Side chain replacements in a minibinder against LgrE

The target is linear gramicidin dehydrogenase LgrE from Actinomycetes, possibly a single domain of it. Its binding site combines helices and loops, with aromatic and aliphatic side chains lying alongside charged ones.

Target sequence: MQSIEPTVLVCLPFAGAGASFFRKWQPLAADGLRIAAVQLPGREERFLDETHTDASSAMDEAWAWLEPQLDGAERIVVFGHSLGAVLAYELAHRIGDLGGLPVERLVVSGSAGPWKPRARRATGLSDEQFLTRVQGFAGYTHQAMQDEEMLELLVPLLRADVEMHENYRPSYQDPLNAPITALRGADDDLVSAMECAQWVEATTGGFVSTELPGGHMYLTESAGDVLRIVTEALLEGPVTAR

The binder is a helical miniprotein of 78 residues, which starts as: KSFAMRALEYFFRNKDFLRKLAEILEEAGEDDIYDGVSDALDYLEEMEGKELDEDSPEAKAAMAAILGAVHEMFSKNL

The two are predicted to dock like this:
């Protein structure tokens, strides 16, 4: 059964990603589940907009965009991976504080808990050192590092997102009332299971953690599994079920 | 020069980079991003012998697609 009450799934981007990553999840979503993908400045159609380097200001802007999107929703779920997990936590608090509906569930992915200070792994590095630290495709990264003009085009957004993540400090000292589901790739070598379990401290509404096949970026191949987890949580009452 | 014009001129001169990027995206199964880069490359090829206009909707769409694809490719370790 794929039909649910009108639900908005709010998705927050990881570093460098745009809203289009999550918009393509919509065809996989259950009837009644609408994806509201947050578009941060500096990417996709917003590539000329000034970037944020502070999660609080980014989520104030995101809330202003999101608020009218929630009209007609009966349930709200917030999802974020990596940088997006701490952004989702920030936004979930704002939804609960300022909106008309509580957050039904926060789903975080590939992230240590919000009070764990992030290591400054890439902030402050030279452009070449920065790209080496954050590289994706090896041959492609090598070419980019040898072309100063390419670096000037590529690096600013990535730096802003990495700085926002590495300098993150929670705006809220209190845990959420909403339950939290924490996900990670079973082979994620950036975020351990113990680190991901730290999210238990961010909620008084119950905590579940689970792993899916894959590494840190498991969600590129597991959108359906993530959406199934969201849908199953909405179809079942709270409780002793595991 | 503006950021948009610098990006436009850079990728106009470096279409081979975009062809390699498109191959990587196709092999990775990133179909929507691949389509965006492919459309941008078609636009840049069509502009051979013409003056580039950073303010045209086509130029803006091409740069958004290319920069988005490049940024997403580096996001895998973040």
């Amino acid at each position: 059964m794929q039909s649910i009450e009108p639900t908005v799934l709010v998705c927050l981007p990881f570093a460098g990603a745009g809203a289009s990553f999550f918009r393509k999840w919509q065809p996989l979503a259950a009837d009644g589940l609408r994806i509201a993908a947050v578009q941060l400045p500096g990417r996709e159609e917003r590539f000329l907009d000034e970037t944020h380097t502070d999660a609080s200001s980014a989520m104030d802007e995101a809330w202003a965009w999101l608020e009218p999107q929630l009209d007609g929703a009966e349930r709200i779920v917030v999802f974020g991976h990596s940088l997006g997990a701490v952004l989702a936590y920030e936004l979930a608090h704002r939804i609960g504080d300022l909106g008309g509906l509580p957050v039904e569930r926060l789903v975080v992915s590939g992230s240590a808990g919000p009070w764990k200070p992030r290591a400054r792994r890439a902030t402050g590095l030279s452009d070449e050192q920065f790209l080496t630290r954050v590289q994706g495709f090896a041959g492609y990264t090598h070419q980019a590092m040898q072309d100063e003009e390419m670096l000037e085009l590529l690096v600013p957004l990535l730096r802003a997102d990495v700085e926002m993540h590495e300098n993150y400090r929670p705006s809220y000292q209190d845990p959420l009332n909403a339950p939290i589901t924490a996900l990670r790739g079973a082979d994620d070598d950036l975020v351990s299971a113990m680190e991901c379990a730290q999210w238990v401290e961010a909620t008084t509404g119950g905590f579940v953690s689970t792993e899916l096949p894959g590494g840190h970026m498991y969600l590129t191949e597991s959108a359906g599994d993530v959406l199934r987890i969201v849908t199953e949580a909405l179809l079942e009452g709270p409780v002793t079920a595991r | 020069k503006s950021f948009a014009m610098r990006a436009l001129e850079y990728f106009f001169r470096n279409k081979d980079f975009l062809r390699k990027l498109a191959e990587i995206l196709e092999e990775a199964g990133e179909d929507d991003i691949y389509d965006g880069v492919s459309d941008a490359l078609d636009y840049l090829e069509e502009m051979e012998g013409k003056e580039l206009d950073e303010d045209s909707p086509e130029a803006k769409a091409a740069m958004a697609a290319i920069l988005g694809a490049v940024h997403e490719m580096f996001s895998k370790n973040l």

Every structure and every effect on binding described here is computed, not measured. Each variant makes one replacement in the incumbent, the best design so far, and is compared with it.

The first variant is p.Ile33Glu, in binder helix 3, where isoleucine only grazes target Lys24. The replacement is predicted to stabilize the complex greatly. Glu33 forms a salt bridge with that lysine, so the gain probably comes from giving a positive charge a complementary partner. This variant becomes the incumbent.

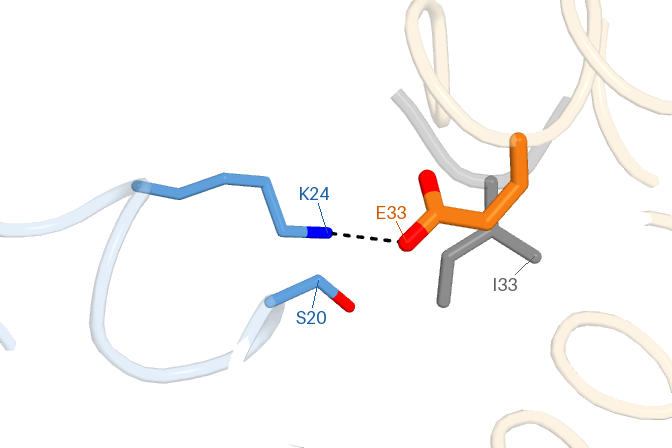
The p.Ile33Glu site, with the old side chain in gray, the new one in orange, and target Ser20 and Lys24 in blue. These views use one predicted model apiece and draw its polar contacts as dashes; the text follows the consensus of the predictions, so the two can differ.

In the same helix, p.Asp35Glu lengthens an aspartate that has no lasting contact with the target. Predicted stability is essentially unchanged. Glutamate finds no partner either, which may explain the indifference, and Asp35 stays.

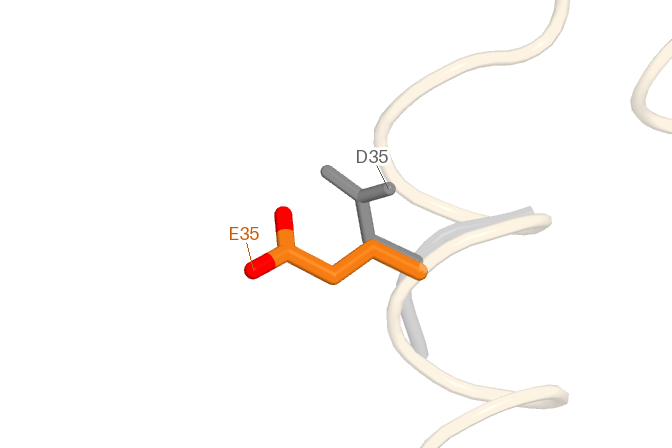
The p.Asp35Glu site, with no target residue near enough to draw.

In helix 4, p.Val70Leu enlarges a valine resting against target Leu154. This is predicted to stabilize the complex and is carried forward. Leu70 only brushes target Tyr140, Met150 and Leu154, while binder Phe17 gains contact with target Gln143. Leucine may help its neighbors settle, though its own light contacts do not clearly explain the gain.

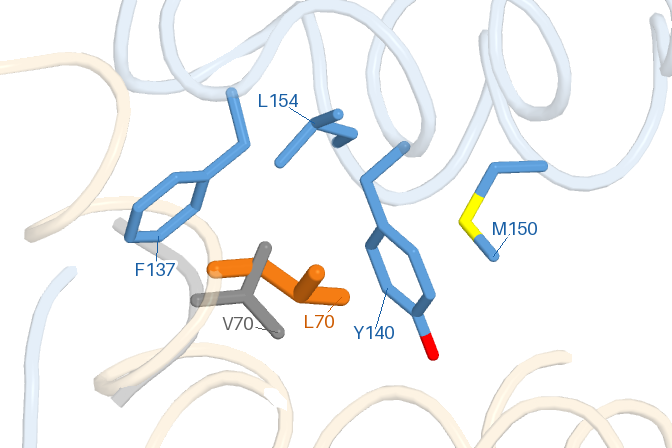
The p.Val70Leu replacement among target Phe137, Tyr140, Met150 and Leu154.

With p.Tyr10His, helix 1 exchanges a tyrosine that hydrogen-bonds to target Asp147 and lies against Asp147, Glu149, Met150 and Leu153. The prediction is a strongly destabilized complex, so Tyr10 remains. Histidine hydrogen-bonds to both acidic residues but no longer fits closely against Asp147 or Met150. The extra hydrogen bond apparently cannot make up for the larger ring's coverage.

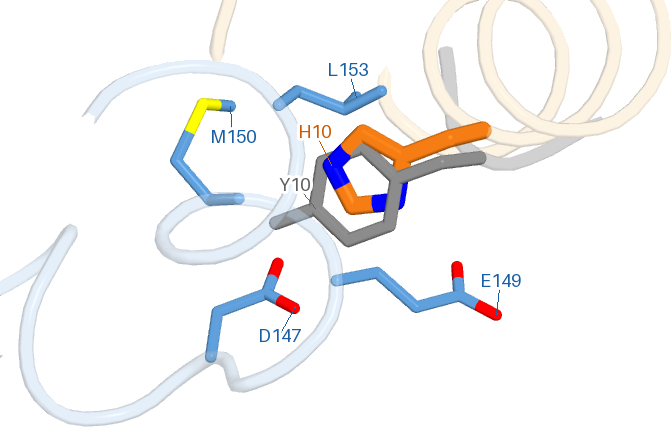
Target Asp147, Glu149, Met150 and Leu153 around p.Tyr10His.

The replacement p.Ala64Ile puts a branched side chain in helix 4, where alanine meets target Glu44 and Phe47. It is predicted to destabilize the complex and is dropped. Isoleucine keeps both partners, and binder Leu70 closes on target Met150, but binder Ser75 loses target Phe14 and Gly16, and binder Phe17 loses Gln143. The added bulk may shift how the helix sits.

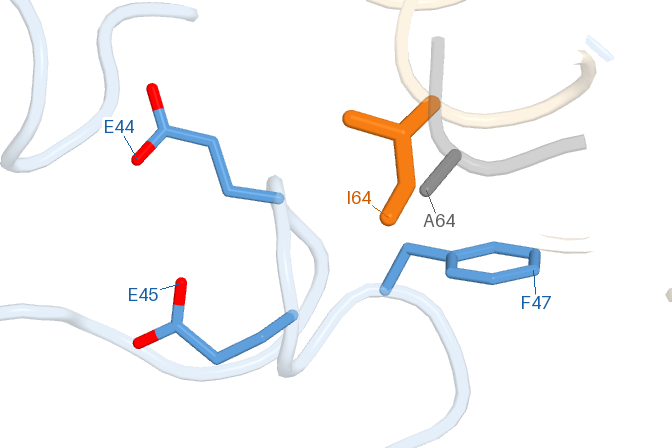
The p.Ala64Ile replacement beside target Glu44, Glu45 and Phe47.

Farther along helix 4, p.Phe74Leu changes a ring that touches target Leu131, Val134, Gln135, Gly136, Thr141, Leu154 and Leu158. The complex is predicted to be more stable, making this the new incumbent. Leu74 contacts a smaller patch, target Phe137, Leu154 and Leu158, and binder Leu70 now sits firmly against Leu154. Perhaps the ring is crowded here and leucine fits with less strain.

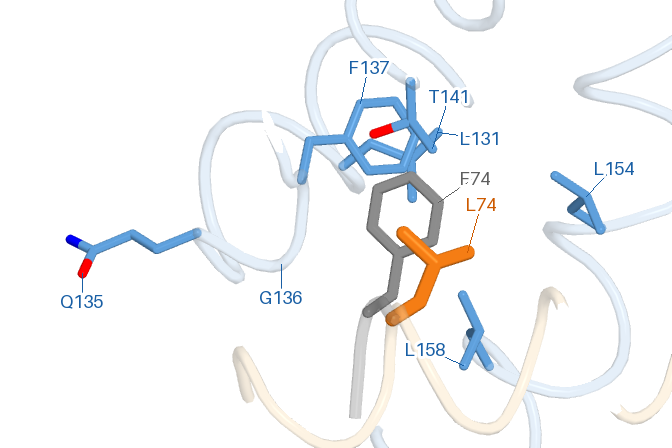
The p.Phe74Leu site with target Leu131, Gln135, Gly136, Phe137, Thr141, Leu154 and Leu158.

Binder Met63, also in helix 4, leans on target Phe47. Replacing it, as p.Met63Leu, is predicted to destabilize the complex, and methionine is retained. Leucine touches the same ring, so the contacts leave the loss unexplained. A flexible, unbranched chain may simply follow the aromatic surface better.

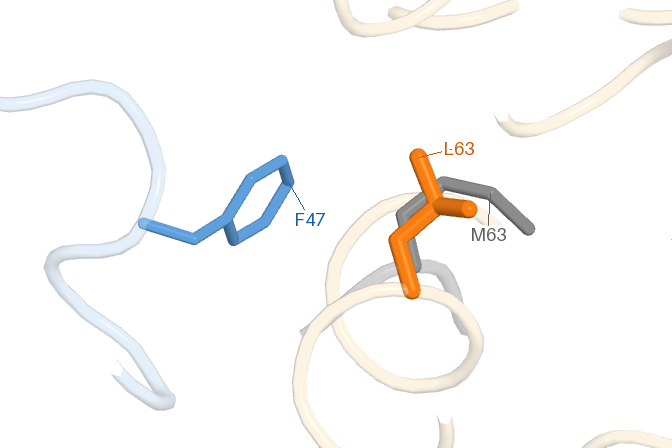
Target Phe47 next to p.Met63Leu.

Near the end of helix 4, p.Ser75Gly removes a small side chain nestled against target loop residues Phe14, Gly16 and Ala17. The predicted effect is about neutral, and Ser75 stays. Glycine skims target Ala15, Gly16 and Leu158, while binder His71 reaches Gly16 and binder Glu72 makes a backbone hydrogen bond with it. These gains may offset the missing serine.

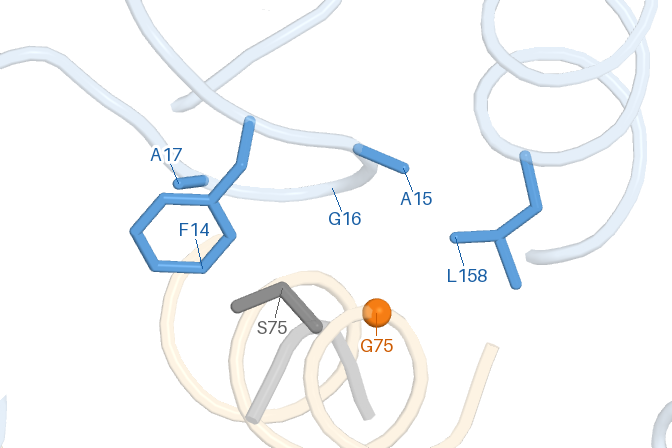
The p.Ser75Gly site with target Phe14, Ala15, Gly16, Ala17 and Leu158.

In a binder loop, p.Glu30Leu replaces a glutamate that is salt-bridged to target Lys24. The change is predicted to destabilize the complex and is not kept. Leucine makes no persistent target contact. Losing the charge pair is the likely cost, despite a new backbone hydrogen bond from binder Leu78 to target Ser82.

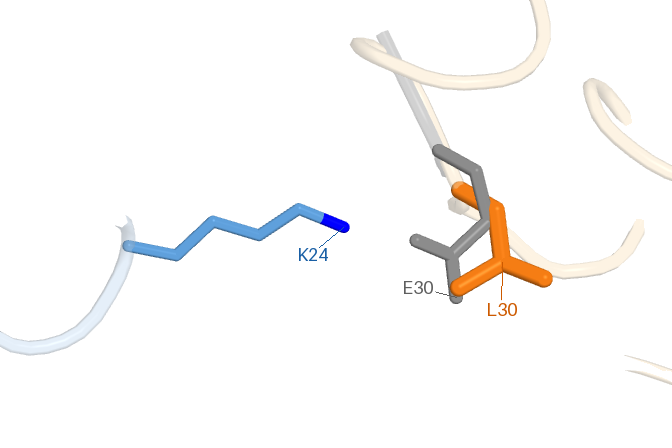
Target Lys24 near p.Glu30Leu.

The variant p.His71Tyr alters a helix 4 histidine that hydrogen-bonds to the backbone of target Leu154 and sits among Leu154, Leu157 and Leu158. A large destabilization is predicted, so His71 stays. Tyrosine keeps those partners and adds target Gly16 and a hydrogen bond to the Leu153 backbone. The contacts alone do not account for the loss, but the longer side chain may be hard to accommodate.

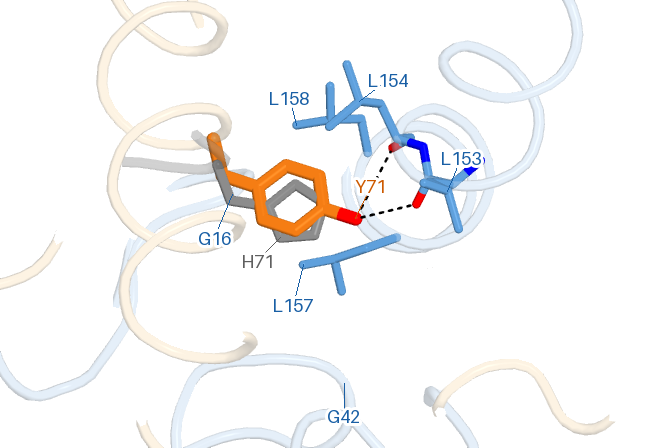
The p.His71Tyr replacement amid target Gly16, Gly42, Leu153, Leu154, Leu157 and Leu158.

With p.Ser75Met, the serine against target Phe14, Gly16 and Ala17 becomes long and hydrophobic. This is predicted to destabilize the complex severely, and the incumbent stands. Methionine retains only Phe14. Since glycine is tolerated here, limited room beside the target loop is a plausible cause.

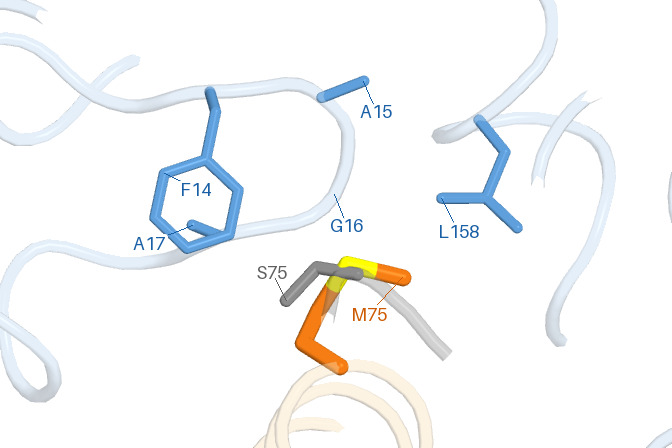
Target Phe14, Ala15, Gly16, Ala17 and Leu158 around p.Ser75Met.

A charge reversal, p.Glu72Lys, affects a helix 4 glutamate that pairs with target Lys24 but also lies near target Glu44. The complex is predicted to become less stable, so Glu72 remains. Lys72 now places a positive charge close to Lys24. Trading attraction for repulsion probably outweighs the new salt bridge that binder Asp32 forms with that target lysine.

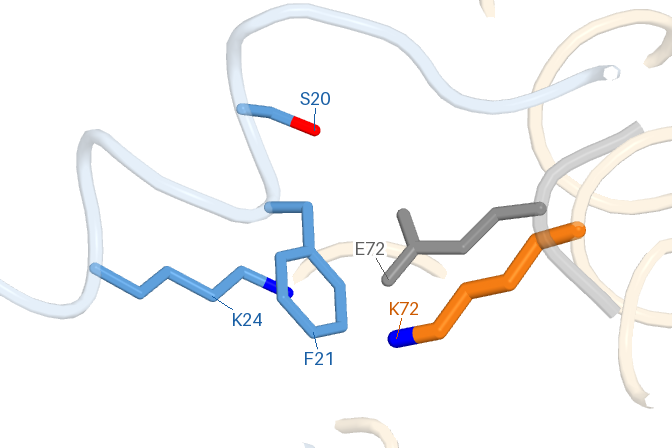
The p.Glu72Lys site with target Ser20, Phe21 and Lys24.

Earlier in helix 4, p.Lys60His replaces a lysine in glancing contact with target Phe47 and Leu48. It is predicted to stabilize the complex and joins the incumbent. His60 hydrogen-bonds to the backbone of target Glu45 and rests against Glu45 and Phe47. A compact polar ring seems suited to a loop offering both backbone groups and an aromatic surface.

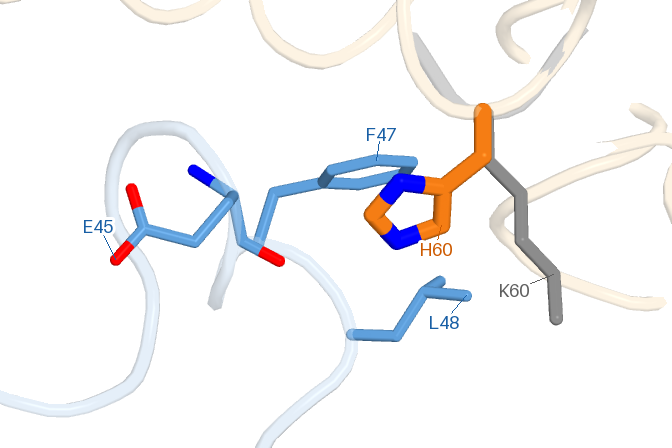
The p.Lys60His replacement beside target Glu45, Phe47 and Leu48.

In helix 2, p.Lys20Glu reverses the charge of a lysine that just reaches target Tyr140. Predicted stability hardly moves, and Lys20 is retained. Glutamate has no regular partner. Elsewhere, binder Lys76 gains target Phe21, while binder Arg6 and Asn77 lose target Glu152 and Gly136, respectively. Position 20 appears too peripheral for its charge to matter much.

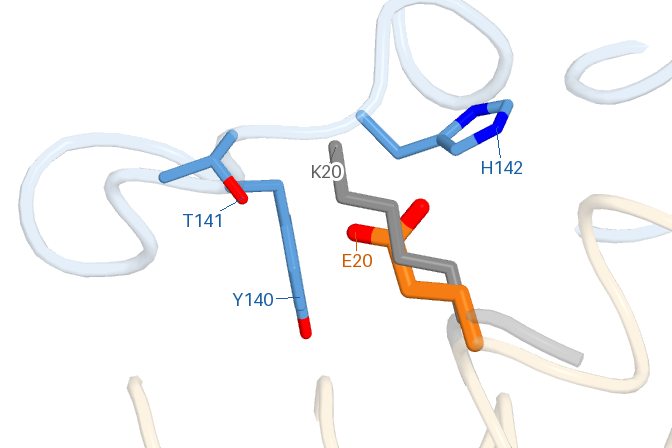
Target Tyr140, Thr141 and His142 near p.Lys20Glu.

The replacement p.Tyr10Asn substitutes a short amide for the helix 1 ring spanning target Asp147, Glu149, Met150 and Leu153. It is predicted to destabilize the complex greatly and is discarded. Asparagine keeps Met150 and Leu153 but loses both acidic partners, and several contacts elsewhere disappear. As with histidine, a smaller residue seems unable to cover the whole patch.

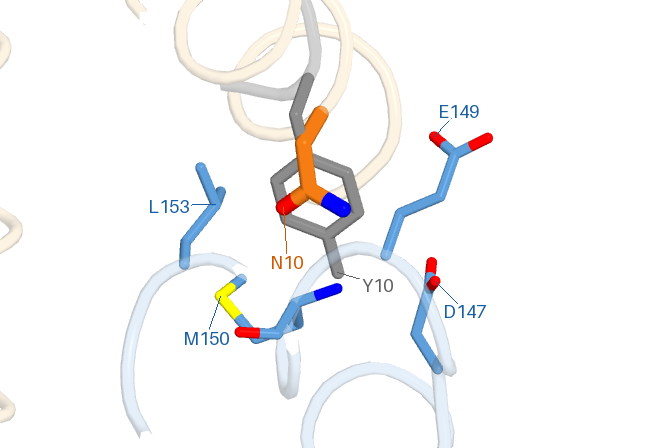
The p.Tyr10Asn site with target Asp147, Glu149, Met150 and Leu153.

In p.Lys20Val, the lysine that brushes target Tyr140 gives way to a small hydrophobic residue. The complex is predicted to be about as stable as before, leaving the incumbent in place. Valine has no sustained target contact. Binder Phe17 and Leu21 lose Tyr140 and binder Asn77 loses target Gly136, while binder Glu72 gains a hydrogen bond to target Ser20. Again, position 20 seems to contribute little.

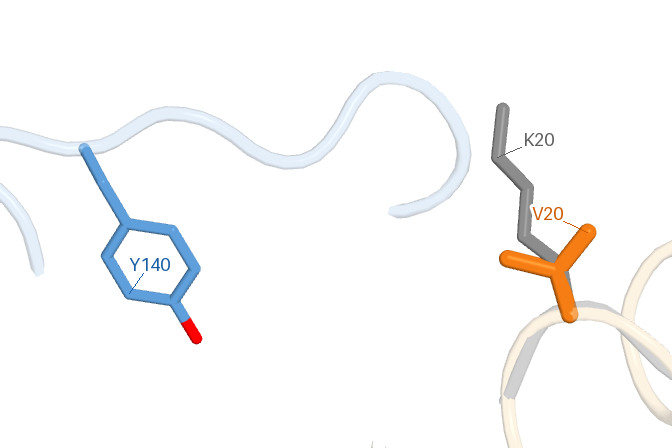
Target Tyr140 near p.Lys20Val.

The best design overall carries p.Ile33Glu/p.Lys60His/p.Val70Leu/p.Phe74Leu. It is predicted to form a far more stable complex than the starting design, with a confidently modelled interface.

Final sequence: KSFAMRALEYFFRNKDFLRKLAEILEEAGEDDEYDGVSDALDYLEEMEGKELDEDSPEAHAAMAAILGALHEMLSKNL

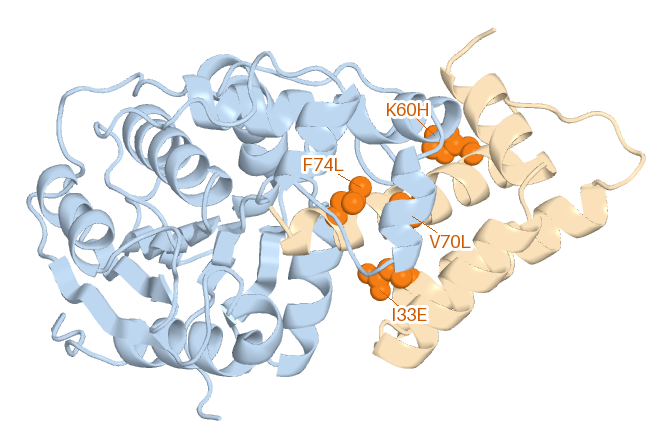
The whole final complex, with the target in pale blue, the binder in pale orange and side chains that differ from the start as orange spheres.

The predictions favor a binder that surrounds target Lys24 with acidic side chains, here Glu30, Glu33 and Glu72. In binder helix 1, they favor tyrosine at position 10, able to hydrogen-bond to target Asp147 while covering Met150 and Leu153.

Helix 4 carries much of the remaining interface. Facing target Phe47 and its loop, the preferred binder residues are a hydrogen-bonding histidine at 60, a flexible methionine at 63 and a small alanine at 64. Around target Leu154, they are leucines at 70 and 74 and histidine at 71, with serine or glycine at 75 beside the neighboring target loop. Binder positions 20 and 35 tolerate the replacements tried.

The predictions argue against shrinking binder Tyr10, adding bulk at 64, 71 or 75, and swapping the acids near target Lys24 for hydrophobic or positive residues. At this site, a side chain's modelled fit appears to matter more than how many target residues it touches.